Client: What surface of the target does this binder cover?

Consultant: A mostly helical, largely nonpolar face of a 4-vinyl reductase 4VR domain-containing protein from unclassified Deltaproteobacteria. The 67-residue minibinder lays its first helix along that face, with its second helix at the edge. All structures and outcomes here come from computed predictions, not from measurement.

Client: Here is the target: MKPRTELDVSSEDHQKAFTETSFLLEILTKTIGNVVGRSAPSLGVNAGRQMAKRMPIYLKDPELPEVLAAIANQMKAGFEIEYVCDETGAELSINRCTIREVCQNRGLALGEQTCTMFHYYLAGIAAELHGCATRPGDAAVGEECKFRLTSGRRLR

And the starting binder: MTRRDDDEEIRRLRDKSLSILEFLEPLISDVIRNFGGEFTPELRRQQRFIHRELELFNAFGPRFRDR

What comes of changing the binder's I to H at position 10 and I to Q at position 20?

Consultant: That variant scores far below the baseline, meaning the best design so far, and is dropped. On the first helix, H10 keeps target S11 but loses S10 and H14. Q20 gives up target F18 and L25 while reaching V102. Lost nonpolar packing may be the cost, at either site.

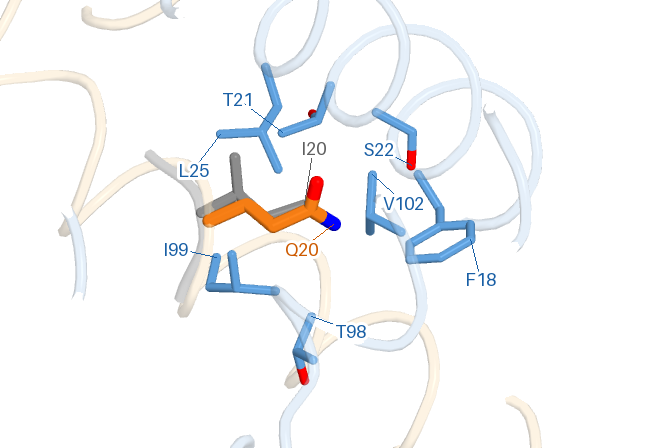
I to Q at position 20, with the old side chain gray, the new one orange, and target residues including F18, L25 and T98 blue. In every panel, a dashed line is a polar contact in that particular model; a bond that most other predictions lack is treated as absent in the text.

Client: How about I to L at position 10, S to D at 17 and I to V at 20?

Consultant: It scores far below the baseline. L10 keeps the same partners, but the shorter V20 loses target F18 and T98. D17 lacks the serine's hydrogen bond to the target's F18 backbone, and binder S19 loses its own to the backbone of target G78.

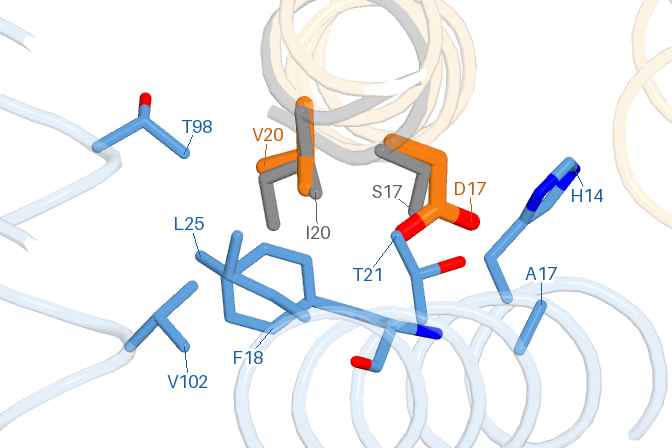
I to V at position 20 and S to D at 17, near target A17, F18, T21 and L25.

Client: And I to V at position 10, L to V at 21 and F to W at 39?

Consultant: Together they score below the baseline. V10 loses target S10, and V21 only grazes target T21. On the second helix, W39 adds target T31 to V35, perhaps too little to offset two shortened side chains.

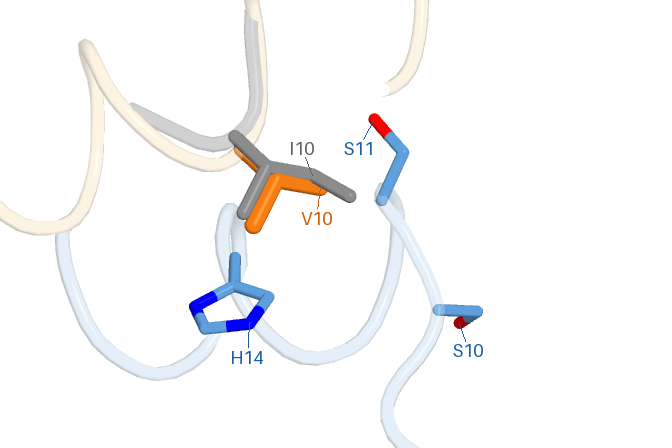
I to V at position 10, beside target S10, S11 and H14.

Client: What about L to M at position 24, I to V at 28 and D to E at 30?

Consultant: This scores about level with the baseline, which stays. Binder M24 still meets target L24, L25 and L28, and binder V28 still meets target L28, suggesting that the patch accepts similar nonpolar groups. The longer E30 adds target N46 and A47, while binder L27 loses target L43.

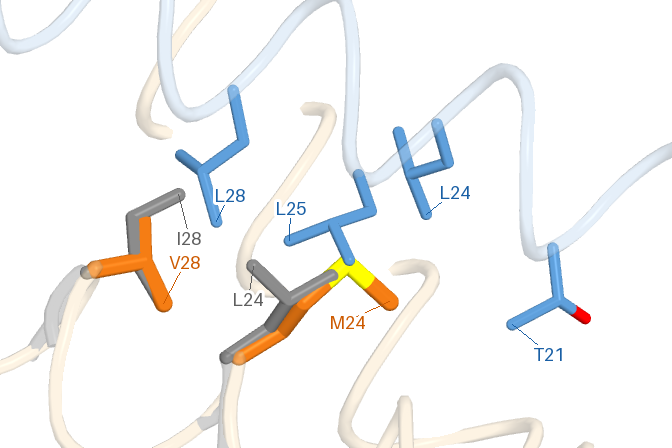
L to M at position 24 and I to V at 28, with target L24, L25 and L28.

Client: Suppose we take D to T at position 15, S to H at 17 and P to Y at 26?

Consultant: The variant scores far below the baseline. Originally D15 touches target A77, S17 bonds to target F18's backbone, and P26 lies against target A47 and M51. The altered binder cannot be placed reliably, so there are no new contacts to explain the drop.

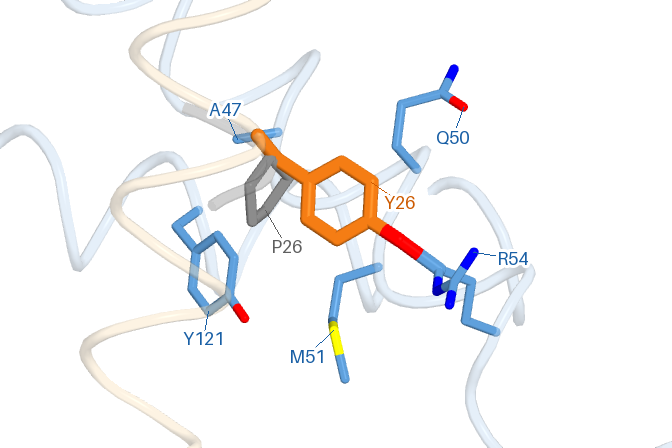
P to Y at position 26, with target A47, M51, R54 and Y121.

Client: What do L to I at position 21 and F to W at 23 do?

Consultant: They score far below the baseline. I21 still touches target T21. W23 keeps the phenylalanine's pocket of target L25, I99, M117, F118 and Y121, and adds T114. Its larger ring may nudge the helix, since binder S19 loses its bond to target G78, but I21 could also contribute.

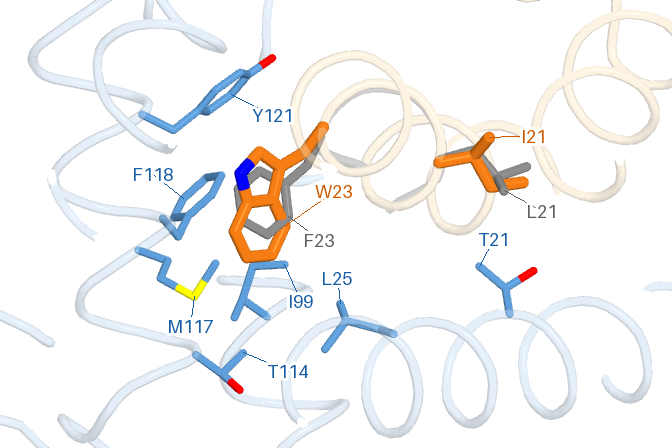
F to W at position 23 and L to I at 21, among target T21, I99, T114, F118 and Y121.

Client: How does E to K at position 25 fare with P to R at 26 and P to V at 62?

Consultant: It scores far below the baseline. K25 forfeits the salt bridge to target R54, and R26 puts a positive charge close to that same arginine. Attraction plausibly turns into repulsion. Binder position 62, in a loop, has no lasting target contact either way.

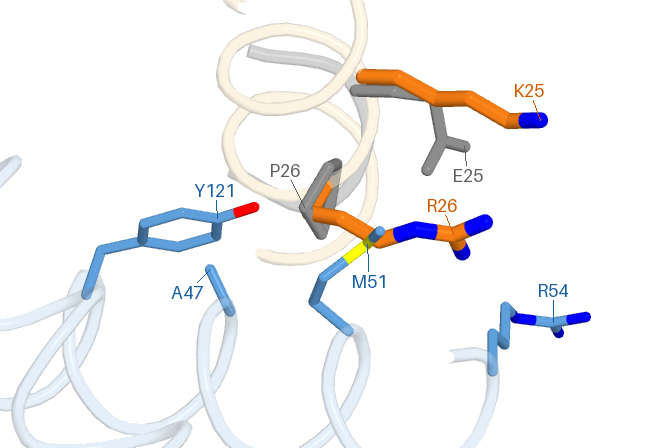
P to R at position 26 and E to K at 25, near target M51 and R54.

Client: And V to A at position 31 with E to M at 53?

Consultant: This pair scores above the baseline, and both changes carry forward. A31 retains target I32 and L43. On the second helix, M53 reaches target A17, where glutamate had no stable contact, so a nonpolar chain may suit that spot. The binder's F64 and R65 also gain contact with target R54. Neither change can take sole credit.

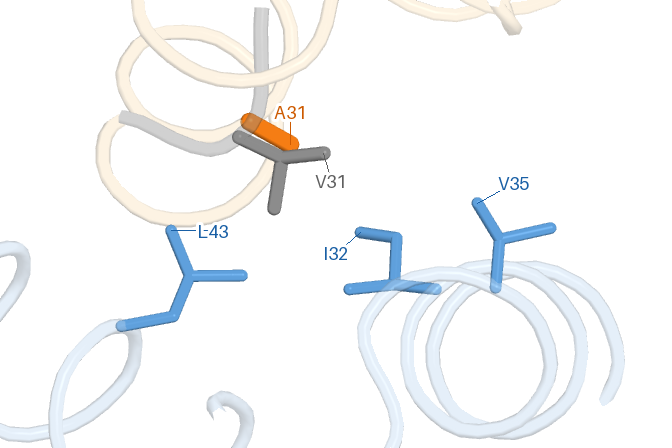
V to A at position 31, beside target I32, V35 and L43.

Client: What about L to F at position 21 and F to Y at 49?

Consultant: The result scores below the new baseline. F21 adds target L24 to T21, while Y49 keeps target L24 but loses E20. Binder S17 also loses its bond to target F18, possibly because the added bulk shifts the fit.

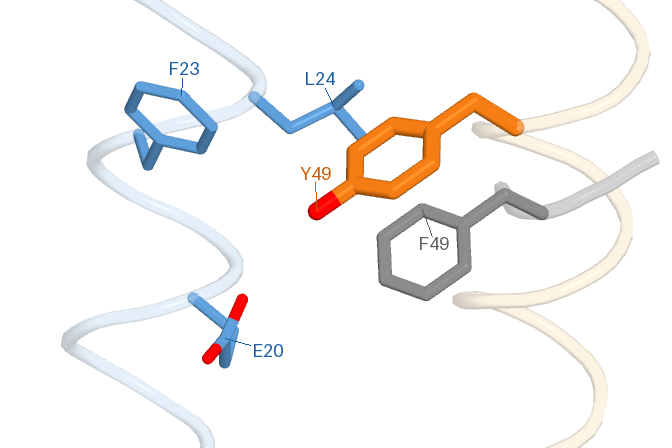
F to Y at position 49, with target E20, F23 and L24.

Client: Take P to F at position 26, F to I at 39 and F to D at 64.

Consultant: That set scores far below the baseline. F26 adds target Q50 and R54, but I39 hardly reaches target V35, and D64 loses the loop's packing against target M51, R54 and M55. The binder's E25 salt bridge and its S17 and S19 hydrogen bonds vanish too. A ring at 26 may gain contacts at its neighbours' expense.

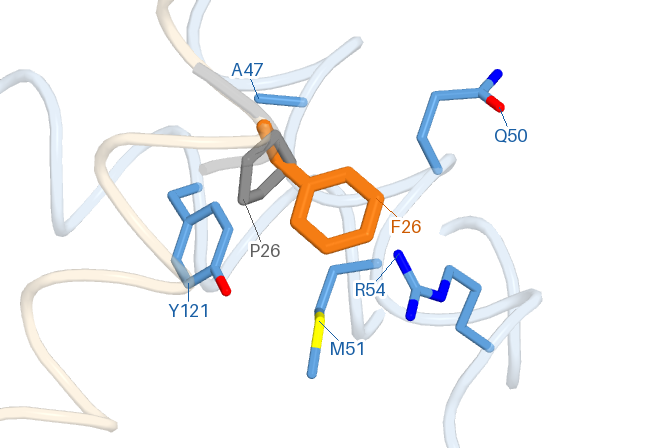
P to F at position 26, near target A47, Q50, M51 and R54.

Client: What comes of D to E at position 6, P to A at 26 and R to I at 65?

Consultant: The variant scores above the baseline and replaces it. The longer E6 hydrogen-bonds to the backbone of target S11, which aspartate only brushed. A26 keeps target M51 and trades A47 for Y121. I65 gives up hydrogen bonds to target R54 and Y58 and rests against R4. Replacing proline with a small helix-forming residue may steady the first helix, though the three effects cannot be separated.

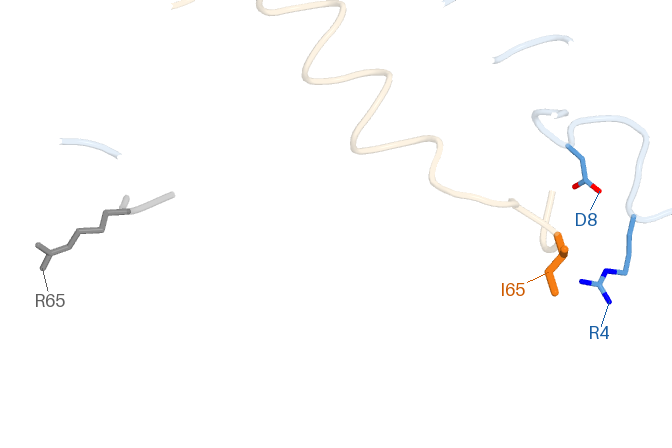
R to I at position 65, with the old binder laid onto the new pose, near target R4 and D8.

Client: How about S to E at position 17 and F to M at 60?

Consultant: They score below that baseline. E17 leaves target T21 and hydrogen-bonds to H14 and the F18 backbone, while M60, in the loop, exchanges target V9 for L7 and H14. Binder E6 and E9 lose a bond and a contact with target S11, which may outweigh the gains.

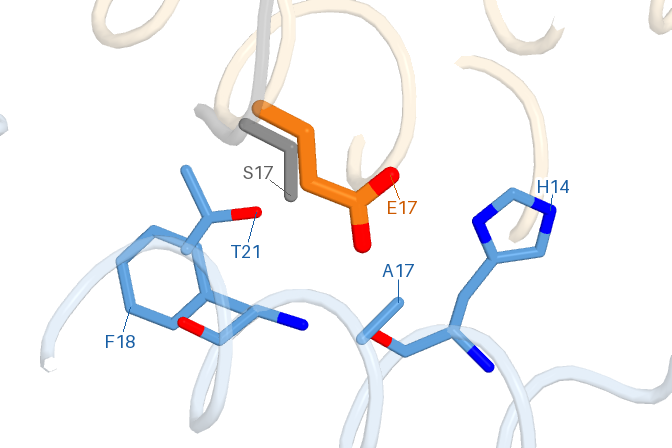
S to E at position 17, with target H14, A17, F18 and T21.

Client: And I to T at position 20, D to E at 30 and F to L at 64?

Consultant: These score roughly even with the baseline and are not kept. T20 retains target T21 and L25 but loses F18, T98 and V102. E30 has the aspartate's partners, and L64 loses a faint touch on target V9. The contacts do not explain why so much lost packing is tolerated.

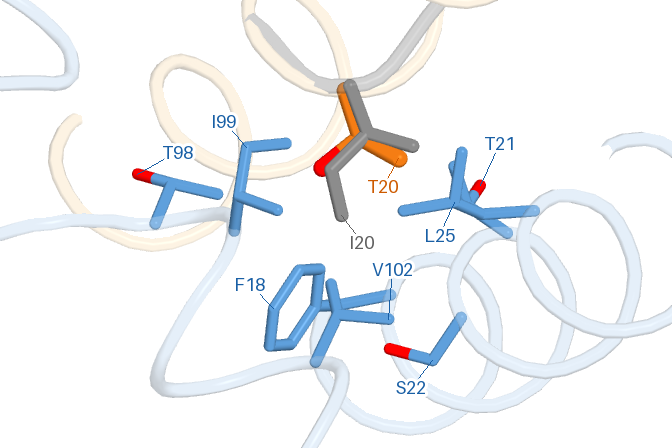
I to T at position 20, among target F18, T21, L25, T98 and V102.

Client: What do D to L at position 7 and S to E at 17 give?

Consultant: A score far below the baseline. Neither residue at 7 holds a target contact. E17 again bonds to target H14 and F18, while binder E6 and S19 lose their bonds to target S11 and G78. Glutamate may displace the helix, and L7 could act indirectly.

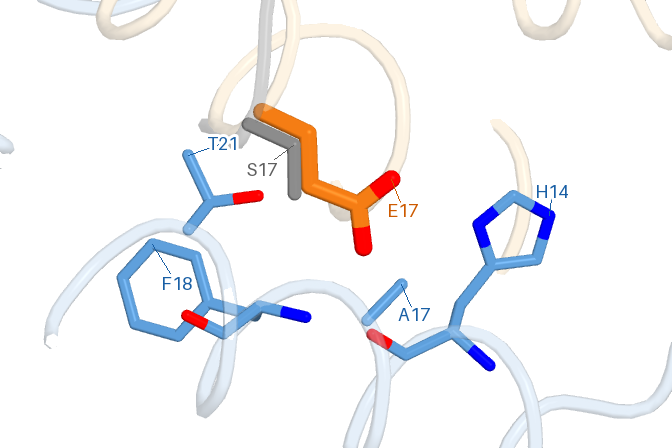
S to E at position 17, beside target H14, A17 and F18.

Client: What if S to E at position 17 comes with S to A at 19?

Consultant: Then the variant scores below the baseline. E17 bonds to target H14. A19 still touches target F79 but has no hydroxyl for the G78 backbone. Three losing variants now share E17, which casts suspicion on it without isolating it.

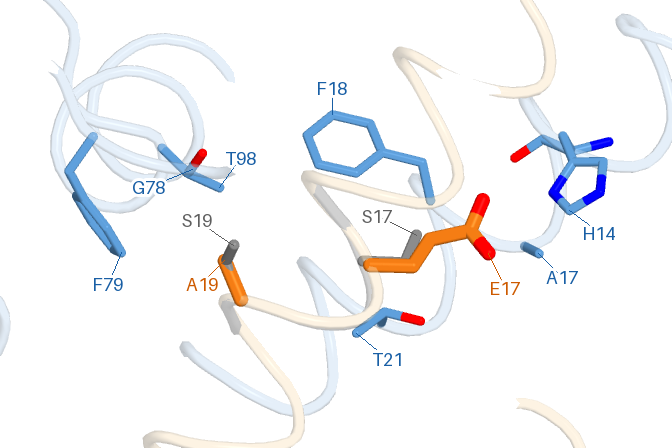
S to E at position 17 and S to A at 19, with target H14, F18, G78 and F79.

Client: And I to V at position 20, L to I at 21 and Q to R at 46?

Consultant: This combination scores below the baseline. V20 loses target F18 and V102, whereas I21 and R46 keep target T21 and L28 respectively. Binder S19 loses its bond to target G78, and binder A26 loses target M51, so the helix may sit less well.

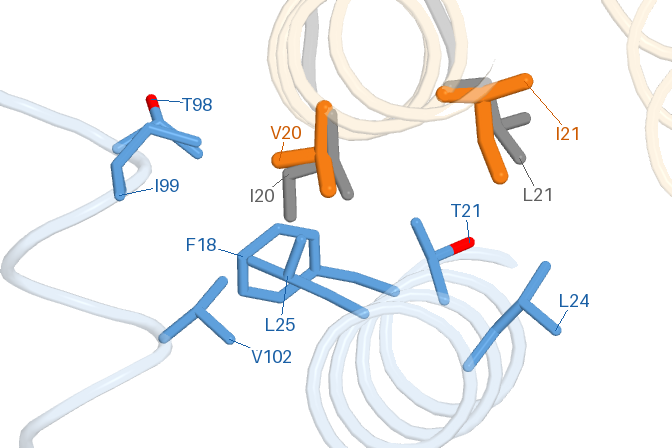
I to V at position 20 and L to I at 21, near target F18, T21, L25 and V102.

Client: How about E to K at position 22, F to Y at 23 and F to H at 57?

Consultant: It scores about the same as the baseline, which stands. Y23 stays in the pocket, losing target M117 but hydrogen-bonding to the F118 backbone. K22, like the glutamate, only skims the target, and H57 loses target H14 and most of its contact with A17. Gains and losses may cancel.

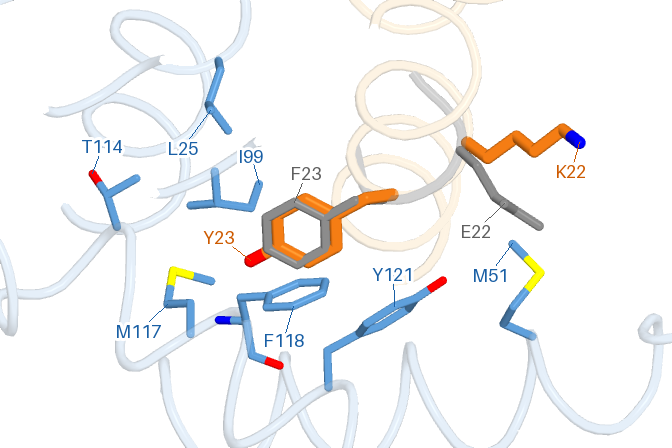
F to Y at position 23 and E to K at 22, among target M51, M117, F118 and Y121.

Client: Which design comes out best overall?

Consultant: The one combining D to E at position 6, P to A at 26, V to A at 31, E to M at 53 and R to I at 65. It scores above the start, and its interface is predicted with confidence.

Its sequence is: MTRRDEDEEIRRLRDKSLSILEFLEALISDAIRNFGGEFTPELRRQQRFIHRMLELFNAFGPRFIDR

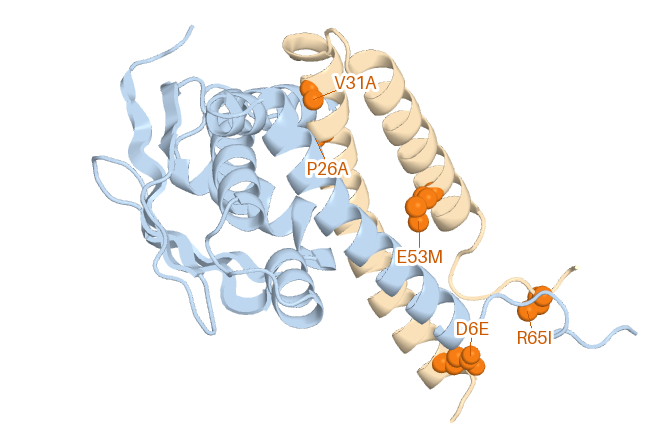
The whole final complex, with the target pale blue, the binder pale orange and side chains that differ from the start as orange spheres.

Client: So what does this target want from a binder?

Consultant: The predictions favor a first helix with a nonpolar face, though grouped changes make each preference an inference. Binder F23 fills the pocket around target I99, F118 and Y121, where tyrosine also appears acceptable. Binder I10, I20, L21 and L24 extend the packing. Every variant replacing I10 or L21 scores lower, while threonine at 20 and methionine at 24 appear in level ones.

Around that core, the favored design pairs binder K16 and E25 with target E101 and R54, and hydrogen-bonds binder E6 and S19 to the target backbone. It has small residues at 17, 26 and 31, and nonpolar ones at 53 and 65. For predicted binding, avoid acidic or bulky side chains at binder position 17, tryptophan at 23, large residues at 26, and positive charge beside target R54.